Researcher: The surface this nanobody covers is a cluster of helices beside a loop, on a Bacillus bifunctional adenosylcobinamide kinase/adenosylcobinamide-phosphate guanylyltransferase. Numbering runs sequentially along each chain, with no antibody scheme.

Target: MHFVTGGCFNGKGQWVKSFYQFTEENCIWVSAYKGEKLLDSTGFLNHDAIVLVGIELWLRKWSMVNPHHARERWKNYLHSLLEWEKSNHNRKAVVIASDITKGIVPASKEDRNWRDAAGWVYQETVAKSERTDLIMYGLNKRIK

Starting nanobody: EVQLVESGGGLVQAGGSLRLSCVASGIGASLDFMAWYRQPPGNERDWVATIAGGELEYADSVKGRFTVSRDNAKNTLYLQMNSLEPEDTATYYCWDFDKDIWGQGTLVTVSS

Predicted structure:
């Protein structure tokens, strides 16, 4: 799995599009910013490439009451995604996330829960990635 | 309970500009995680823009022409729409991501 991260205004999605040059026929982009929901394991089977955009927003929803629930939910989802990816050499998972810790002053329990969940999830997602890139001003720095 | 009320829609010629407003009211109202959507006549609701945790994202079709801003003192989210095209004709909605609450919408009509 390829994890792609960086701050806002850094062109993460455009960099991924340029790097892979996926076609619409065999790749699906699922964006939390568009209000889209994650595919389940049945939905994976229709695609050779899956790009997840804005996982921090799904984590926001899941962490509202308990950030540990968000962490576990993502852990289980990522496991299913990785099993799908490794079952066929033609499959690729790409996970795109913004670093939410730099612009966030925690004013509420929900904001603190979200920051905690994102911190754990990002570390665990890097640990499971084969490749991690940091995007700054549309340019990558490979950090794993 | 949070309520969202959009306003500022109307008839405008192609190339013109409009500013839409979305006023959030009620206990727990916040502008930190909001989006604009639009529904063209006879079509599904399309995503326009999102503001979330200091991040701004725009649909490719409006990038460079539309700008989201907010006035926290008035609990108002804005959509500044410039260089309007007939394809921008739609009912525009604001949406609270955290509470999953929609406004009633405001109609924008762009004439040739």
């Amino acid at each position: 799995m390829h994890f792609v991260t960086g701050g806002c205004f850094n062109g993460k999605g455009q960099w991924v599009k340029s790097f892979y040059q996926f076609t619409e026929e065999n790749c699906i982009w699922v964006s939390a910013y568009k209000g889209e929901k994650l595919l389940d394991s049945t939905g994976f089977l229709n695609h050779d490439a899956i790009v997840l955009v804005g996982i921090e927003l799904w984590l926001r929803k899941w962490s509202m009451v308990n950030p540990h629930h968000a962490r576990e939910r993502w852990k289980n989802y990522l496991h299913s995604l990785l099993e799908w990816e490794k079952s066929n050499h033609n499959r690729k998972a790409v996970v795109i996330a913004s670093d939410i810790t730099k612009g966030i002053v925690p004013a509420s329990k929900e904001d603190r829960n979200w920051r905690d969940a994102a911190g754990w999830v990002y570390q665990e997602t890097v640990a499971k990635s084969e490749r991690t890139d940091l995007i700054m001003y549309g340019l990558n720095k490979r950090i794993k | 309970e949070v309520q969202l009320v959009e306003s500022g829609g109307g008839l405008v010629q192609a190339g013109g500009s409009l500013r839409l407003s979305c006023v959030a009211s009620g206990i727990g109202a916040s502008l930190d995680f909001m989006a604009w959507y639009r529904q063209p006549p006879g079509n599904e609701r399309d995503w326009v823009a999102t503001i979330a945790g200091g991040e701004l994202e725009y649909a490719d079709s409006v990038k460079g022409r539309f700008t989201v801003s907010r006035d926290n003192a008035k609990n108002t989210l804005y959509l500044q729409m410039n260089s309007l095209e007939p394809e921008d004709t739609a009912t525009y909605y604001c949406w609270d991501f955290d509470k999953d609450i929609w406004g009633q919408g405001t109609l924008v009509t762009v004439s040739s």

Modeller: Every structure and binding outcome here is computed, and none is measured. Initially the binder's framework meets target Y33 and K34, CDR2 reaches the loop at target C8 and F9, and CDR1 and CDR3 lie against target L57 and R60. The best design so far is the parent of each mutant.

Researcher: What does G54→S/E55→V do in CDR2?

Modeller: Computed binding goes up, and this becomes the parent. Valine gives up glutamate's salt bridge to target K12 and hydrogen bond to target S98, but still packs against target C8 and Y33. Serine only grazes the loop. A nonpolar side chain may suit 55 because burying a charge is costly, though both substitutions could contribute.

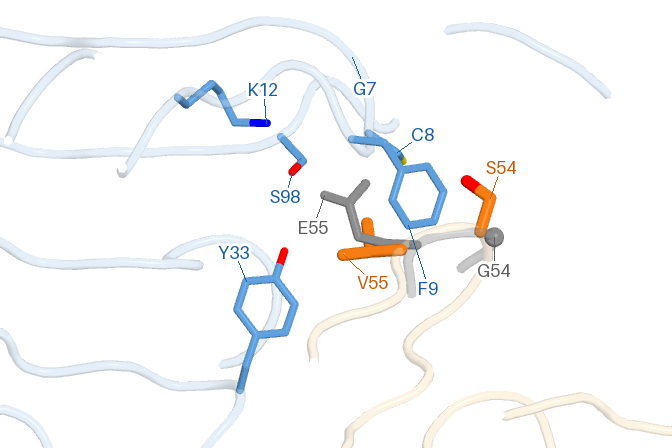
Binder E55→V/G54→S near target C8, K12, Y33 and S98, with old side chains gray, new ones orange and target residues blue. Here and below, any dashes link polar atoms that lie close in one sampled model; a bond that most other predictions lack is treated as absent in the text.

Researcher: And F33→W/D98→E, in CDR1 and CDR3?

Modeller: Predicted binding is far weaker, with no reliable pose. In the parent, binder F33 rests on target L57, R60 and W114, while binder D98 pairs with target R60. Both replacements are larger and might crowd that area.

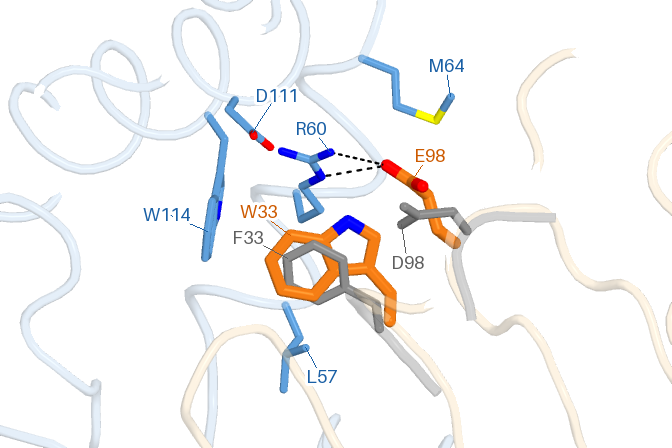
Binder F33→W/D98→E near target L57, R60, M64 and W114.

Researcher: How about V55→M/D98→S?

Modeller: This too is expected to be a much weaker binder, and its placement is uncertain. Methionine lengthens the side chain facing target C8 and Y33, and serine removes a charge that pairs with target R60. Either could be responsible.

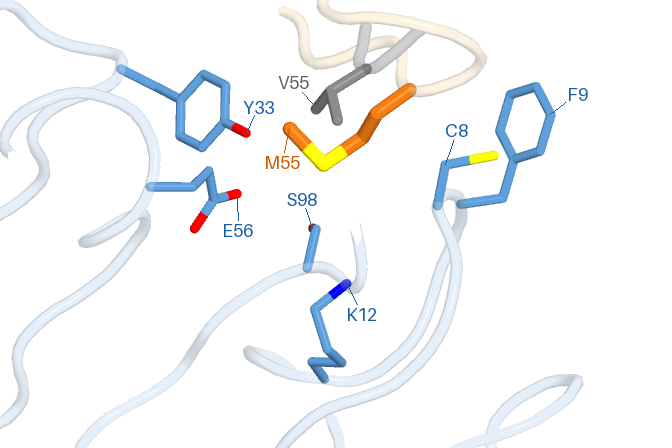
Binder V55→M near target C8, Y33 and S98.

Researcher: What happens with S54→T/L56→Y in CDR2?

Modeller: Computed binding hardly moves, so the parent stays. Threonine settles against target C8, while tyrosine loses leucine's packing on target F9 and only brushes target N10. A small gain may offset a small loss.

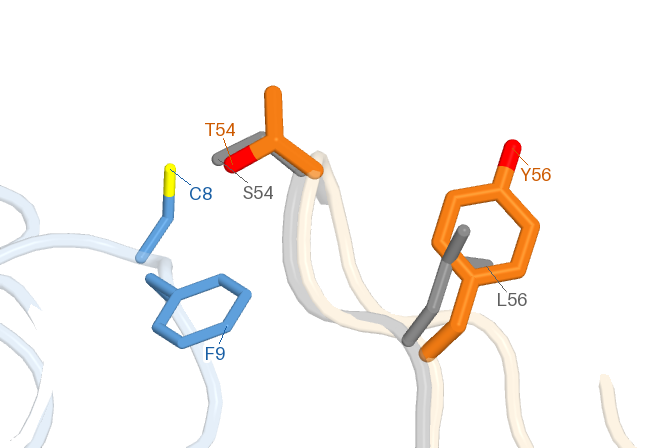
Binder S54→T/L56→Y beside target C8 and F9.

Researcher: What about F33→V/S54→R?

Modeller: The modelled interaction gets stronger, and both substitutions carry forward. Valine keeps target L57 and R60 but no longer reaches W114, and arginine packs on target C8. Binder D32 gains a salt bridge to target R60, while binder A52 loses some packing. Removing the ring may let CDR1 settle differently, but arginine's share can't be separated.

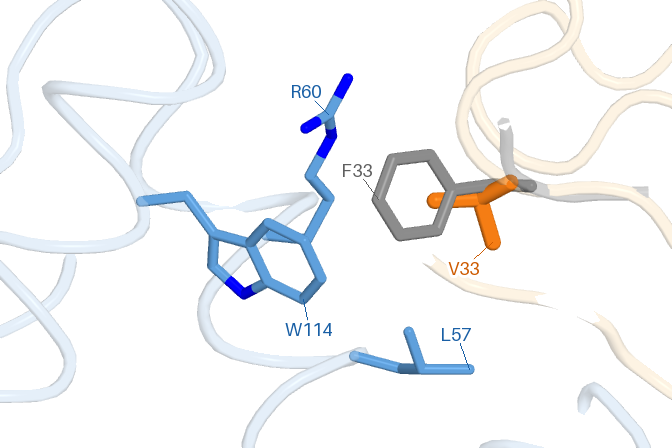
Binder F33→V near target L57, R60 and W114.

Researcher: And V33→I/A52→L?

Modeller: Predicted binding drops sharply, leaving no trustworthy pose. Binder A52 lies just within reach of target L57 and W114, and binder V33 also meets that leucine. Enlarging both may overfill a shared space, although the bigger phenylalanine fits at 33 in earlier designs.

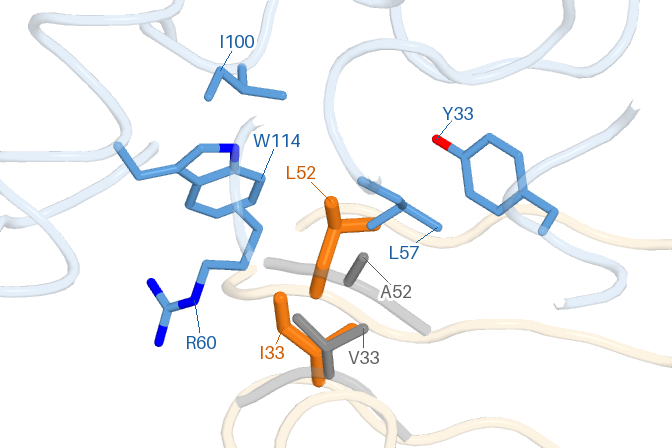
Binder V33→I/A52→L near target L57, R60 and W114.

Researcher: How does R54→M/V55→L fare?

Modeller: It is predicted to diminish binding. Methionine has only a glancing contact with target C8, where arginine packs. Leucine keeps target C8 and S98 and adds E56 and I100, but leaves the Y33 ring. Reaching more residues may not make up for that fit.

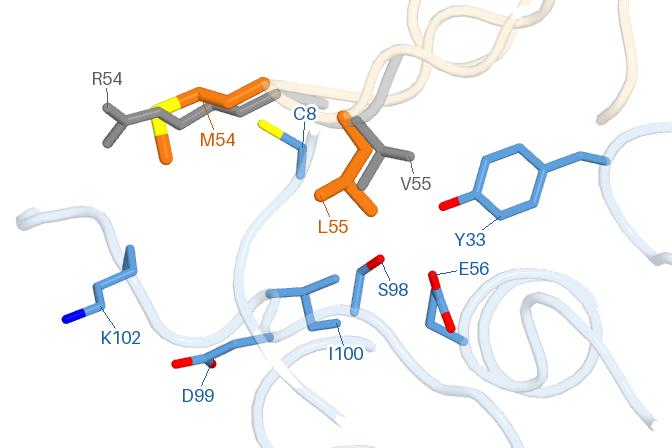
Binder V55→L/R54→M near target C8, Y33, E56 and I100.

Researcher: What of V33→Y/E57→M?

Modeller: Computed binding goes down steeply, and no dependable pose emerges. Tyrosine brings a hydroxyl-bearing ring toward target L57 and R60, while methionine replaces the polar side chain lying on target Y33. With no new contacts to read, the cause stays open.

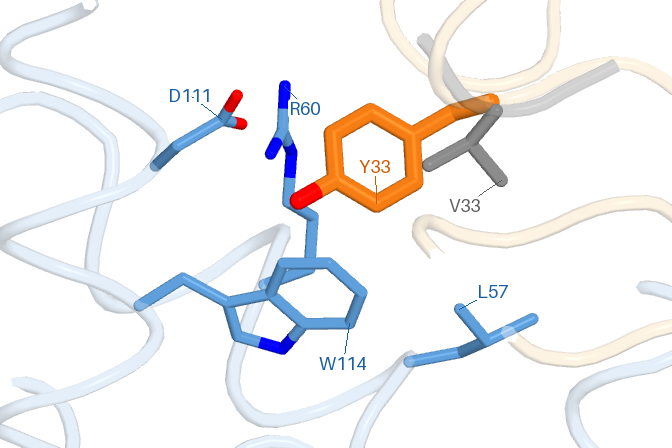
Binder V33→Y laid onto the parent's pose, near target L57, R60 and W114.

Researcher: And L56→Y/D98→L?

Modeller: Predicted binding is about level, and the parent is kept. Leucine at 98 trades the salt bridge for packing along target R60, K61 and M64, whose long side chains offer nonpolar surface. Tyrosine just skims target C8, and binder V33 loses target R60. Apparently 98 need not be acidic.

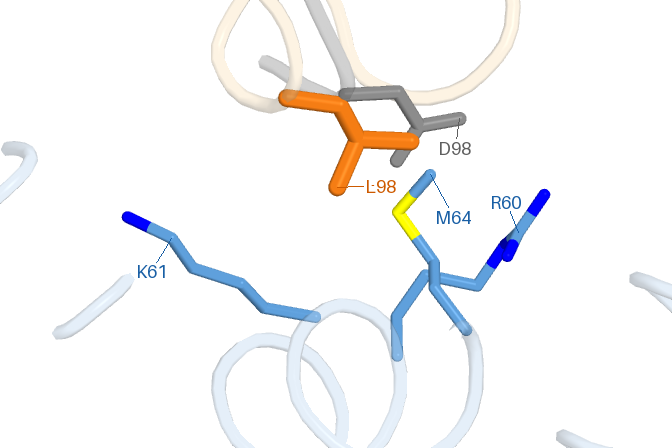
Binder D98→L near target R60, K61 and M64.

Researcher: What does G53→V/F97→E do, in CDR2 and CDR3?

Modeller: The modelled interaction gets much weaker. Binder F97 spreads across target L57, R60 and K61, whereas glutamate meets target G35 and forms a salt bridge with K61. Valine at 53 presses on target D111, and CDR2 contacts rearrange: binder R54 gains hydrogen bonds to the target backbone, and binder V55 leaves target C8. The new polar contacts seem poor compensation for the ring, though replacing glycine may also strain the loop.

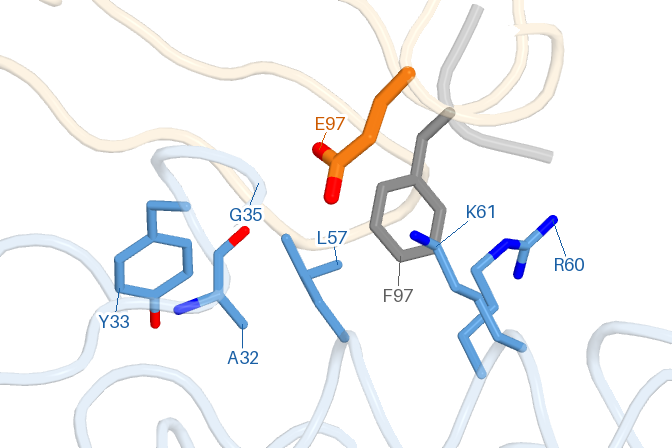
Binder F97→E near target G35, L57, R60 and K61.

Researcher: How about D32→F/V33→Q in CDR1?

Modeller: Computed binding is essentially unchanged, so neither is kept. Phenylalanine packs on target R60 and M64, and its backbone hydrogen-bonds to that arginine. Glutamine keeps target R60 but not L57. The repulsion between binder D32 and target D111 disappears, and binder R54 gains target I100. Against that, both salt bridges to target R60 go, along with part of binder F97's packing, so the effects may cancel.

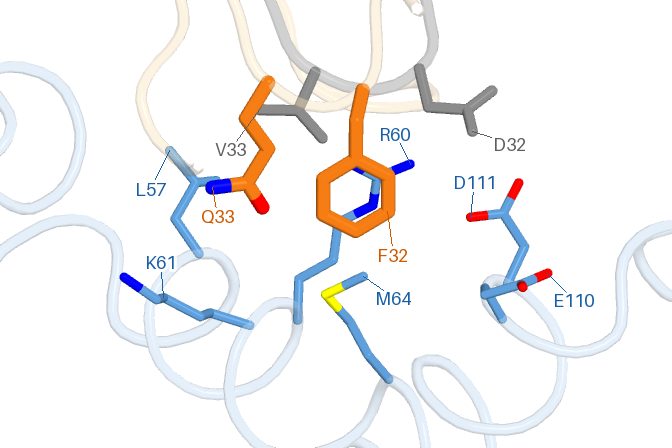
Binder D32→F/V33→Q near target L57, R60, M64 and D111.

Researcher: And R54→D/V55→S?

Modeller: Expect a weaker binder. Serine hydrogen-bonds to target Y33 and S98 but loses valine's packing on target C8, which aspartate only grazes. Polar bonds here seem not to replace nonpolar contact, although the charge reversal at 54 could also matter.

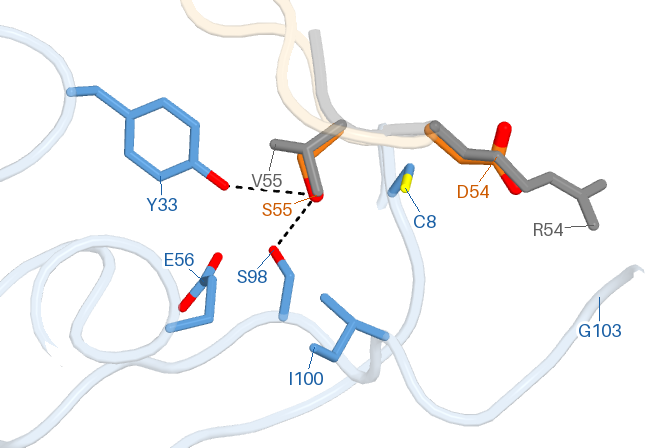
Binder V55→S/R54→D near target C8, Y33 and S98.

Researcher: What happens with T50→N/F97→W?

Modeller: Predicted binding is far weaker, and the complex can't be placed with confidence. Binder T50 both packs on target Y33 and hydrogen-bonds to its backbone, which asparagine may not reproduce. Tryptophan may also be too broad for phenylalanine's place on target L57, R60 and K61.

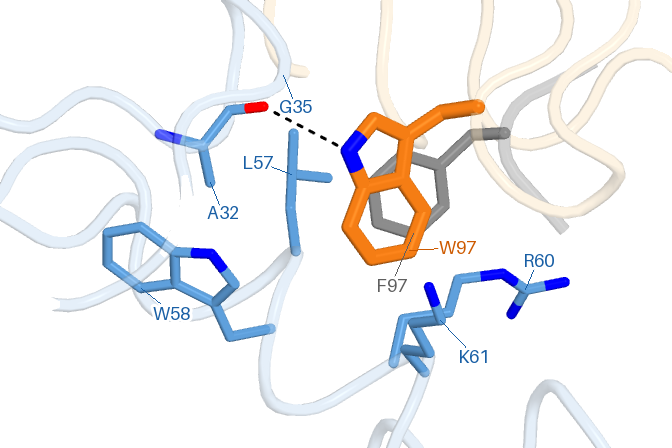
Binder F97→W near target L57, R60 and K61.

Researcher: What about E57→Q/D100→E, in CDR2 and CDR3?

Modeller: The pair is predicted to boost binding and becomes the parent. Glutamine keeps the packing on target Y33, adds target N10, and hydrogen-bonds to the backbone of target C8 and F9. Its amide can donate hydrogen bonds, which a carboxylate cannot. Binder Y58 also gains a backbone hydrogen bond to target N10. At 100, aspartate has no steady partner, while the longer glutamate forms a salt bridge with target K61. Both plausibly help.

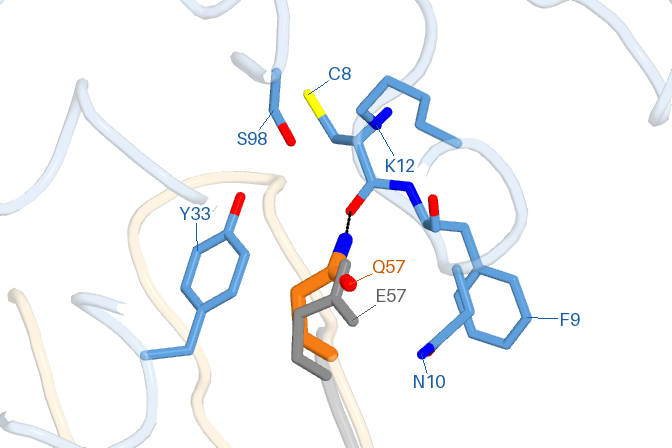
Binder E57→Q near target C8, F9, N10 and Y33.

Researcher: And R54→G/V55→E?

Modeller: Computed binding goes down with these starting residues restored. Glutamate regains its hydrogen bond to target S98, though not the salt bridge to target K12, and glycine scarcely meets the loop. Binder L56 and Q57 lose their hydrogen bonds to that loop's backbone, suggesting that 54 and 55 help position their neighbours.

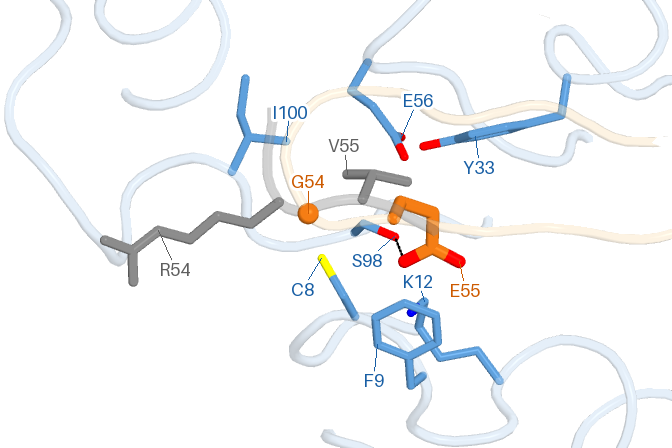
Binder V55→E/R54→G near target C8, F9, Y33 and S98.

Researcher: Which design comes out best overall?

Modeller: The one carrying F33→V/G54→R/E55→V/E57→Q/D100→E. Its predicted binding is far stronger than the starting nanobody's, and its interface is modelled with confidence.

Sequence: EVQLVESGGGLVQAGGSLRLSCVASGIGASLDVMAWYRQPPGNERDWVATIAGRVLQYADSVKGRFTVSRDNAKNTLYLQMNSLEPEDTATYYCWDFDKEIWGQGTLVTVSS

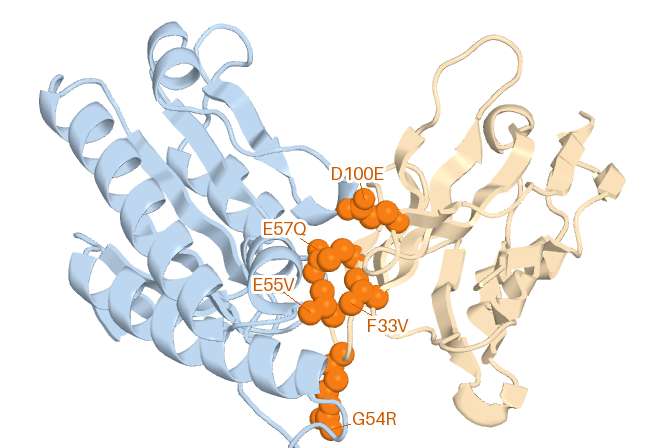
The whole final complex, with the target pale blue, the binder pale orange and side chains that differ from the start as orange spheres.

Researcher: So what does this target want from a binder?

Modeller: The predictions favor keeping binder Y37, W47 and T50 against target Y33 and K34, and phenylalanine at 97 across target L57, R60 and K61. Along the target's C8 loop, they favor arginine at binder 54, a compact nonpolar valine at 55 and an amide at 57 that can bond to the backbone. Valine suits binder 33, and acids at 32, 98 and 100 complement target R60 and K61, although nonpolar packing can apparently stand in at 32 or 98.

They disfavor longer or polar side chains at binder 55, added bulk at 52 or 53, tryptophan or tyrosine at 33, and replacing T50 or F97. Since the substitutions all come in pairs, each of these preferences for a single position remains an inference.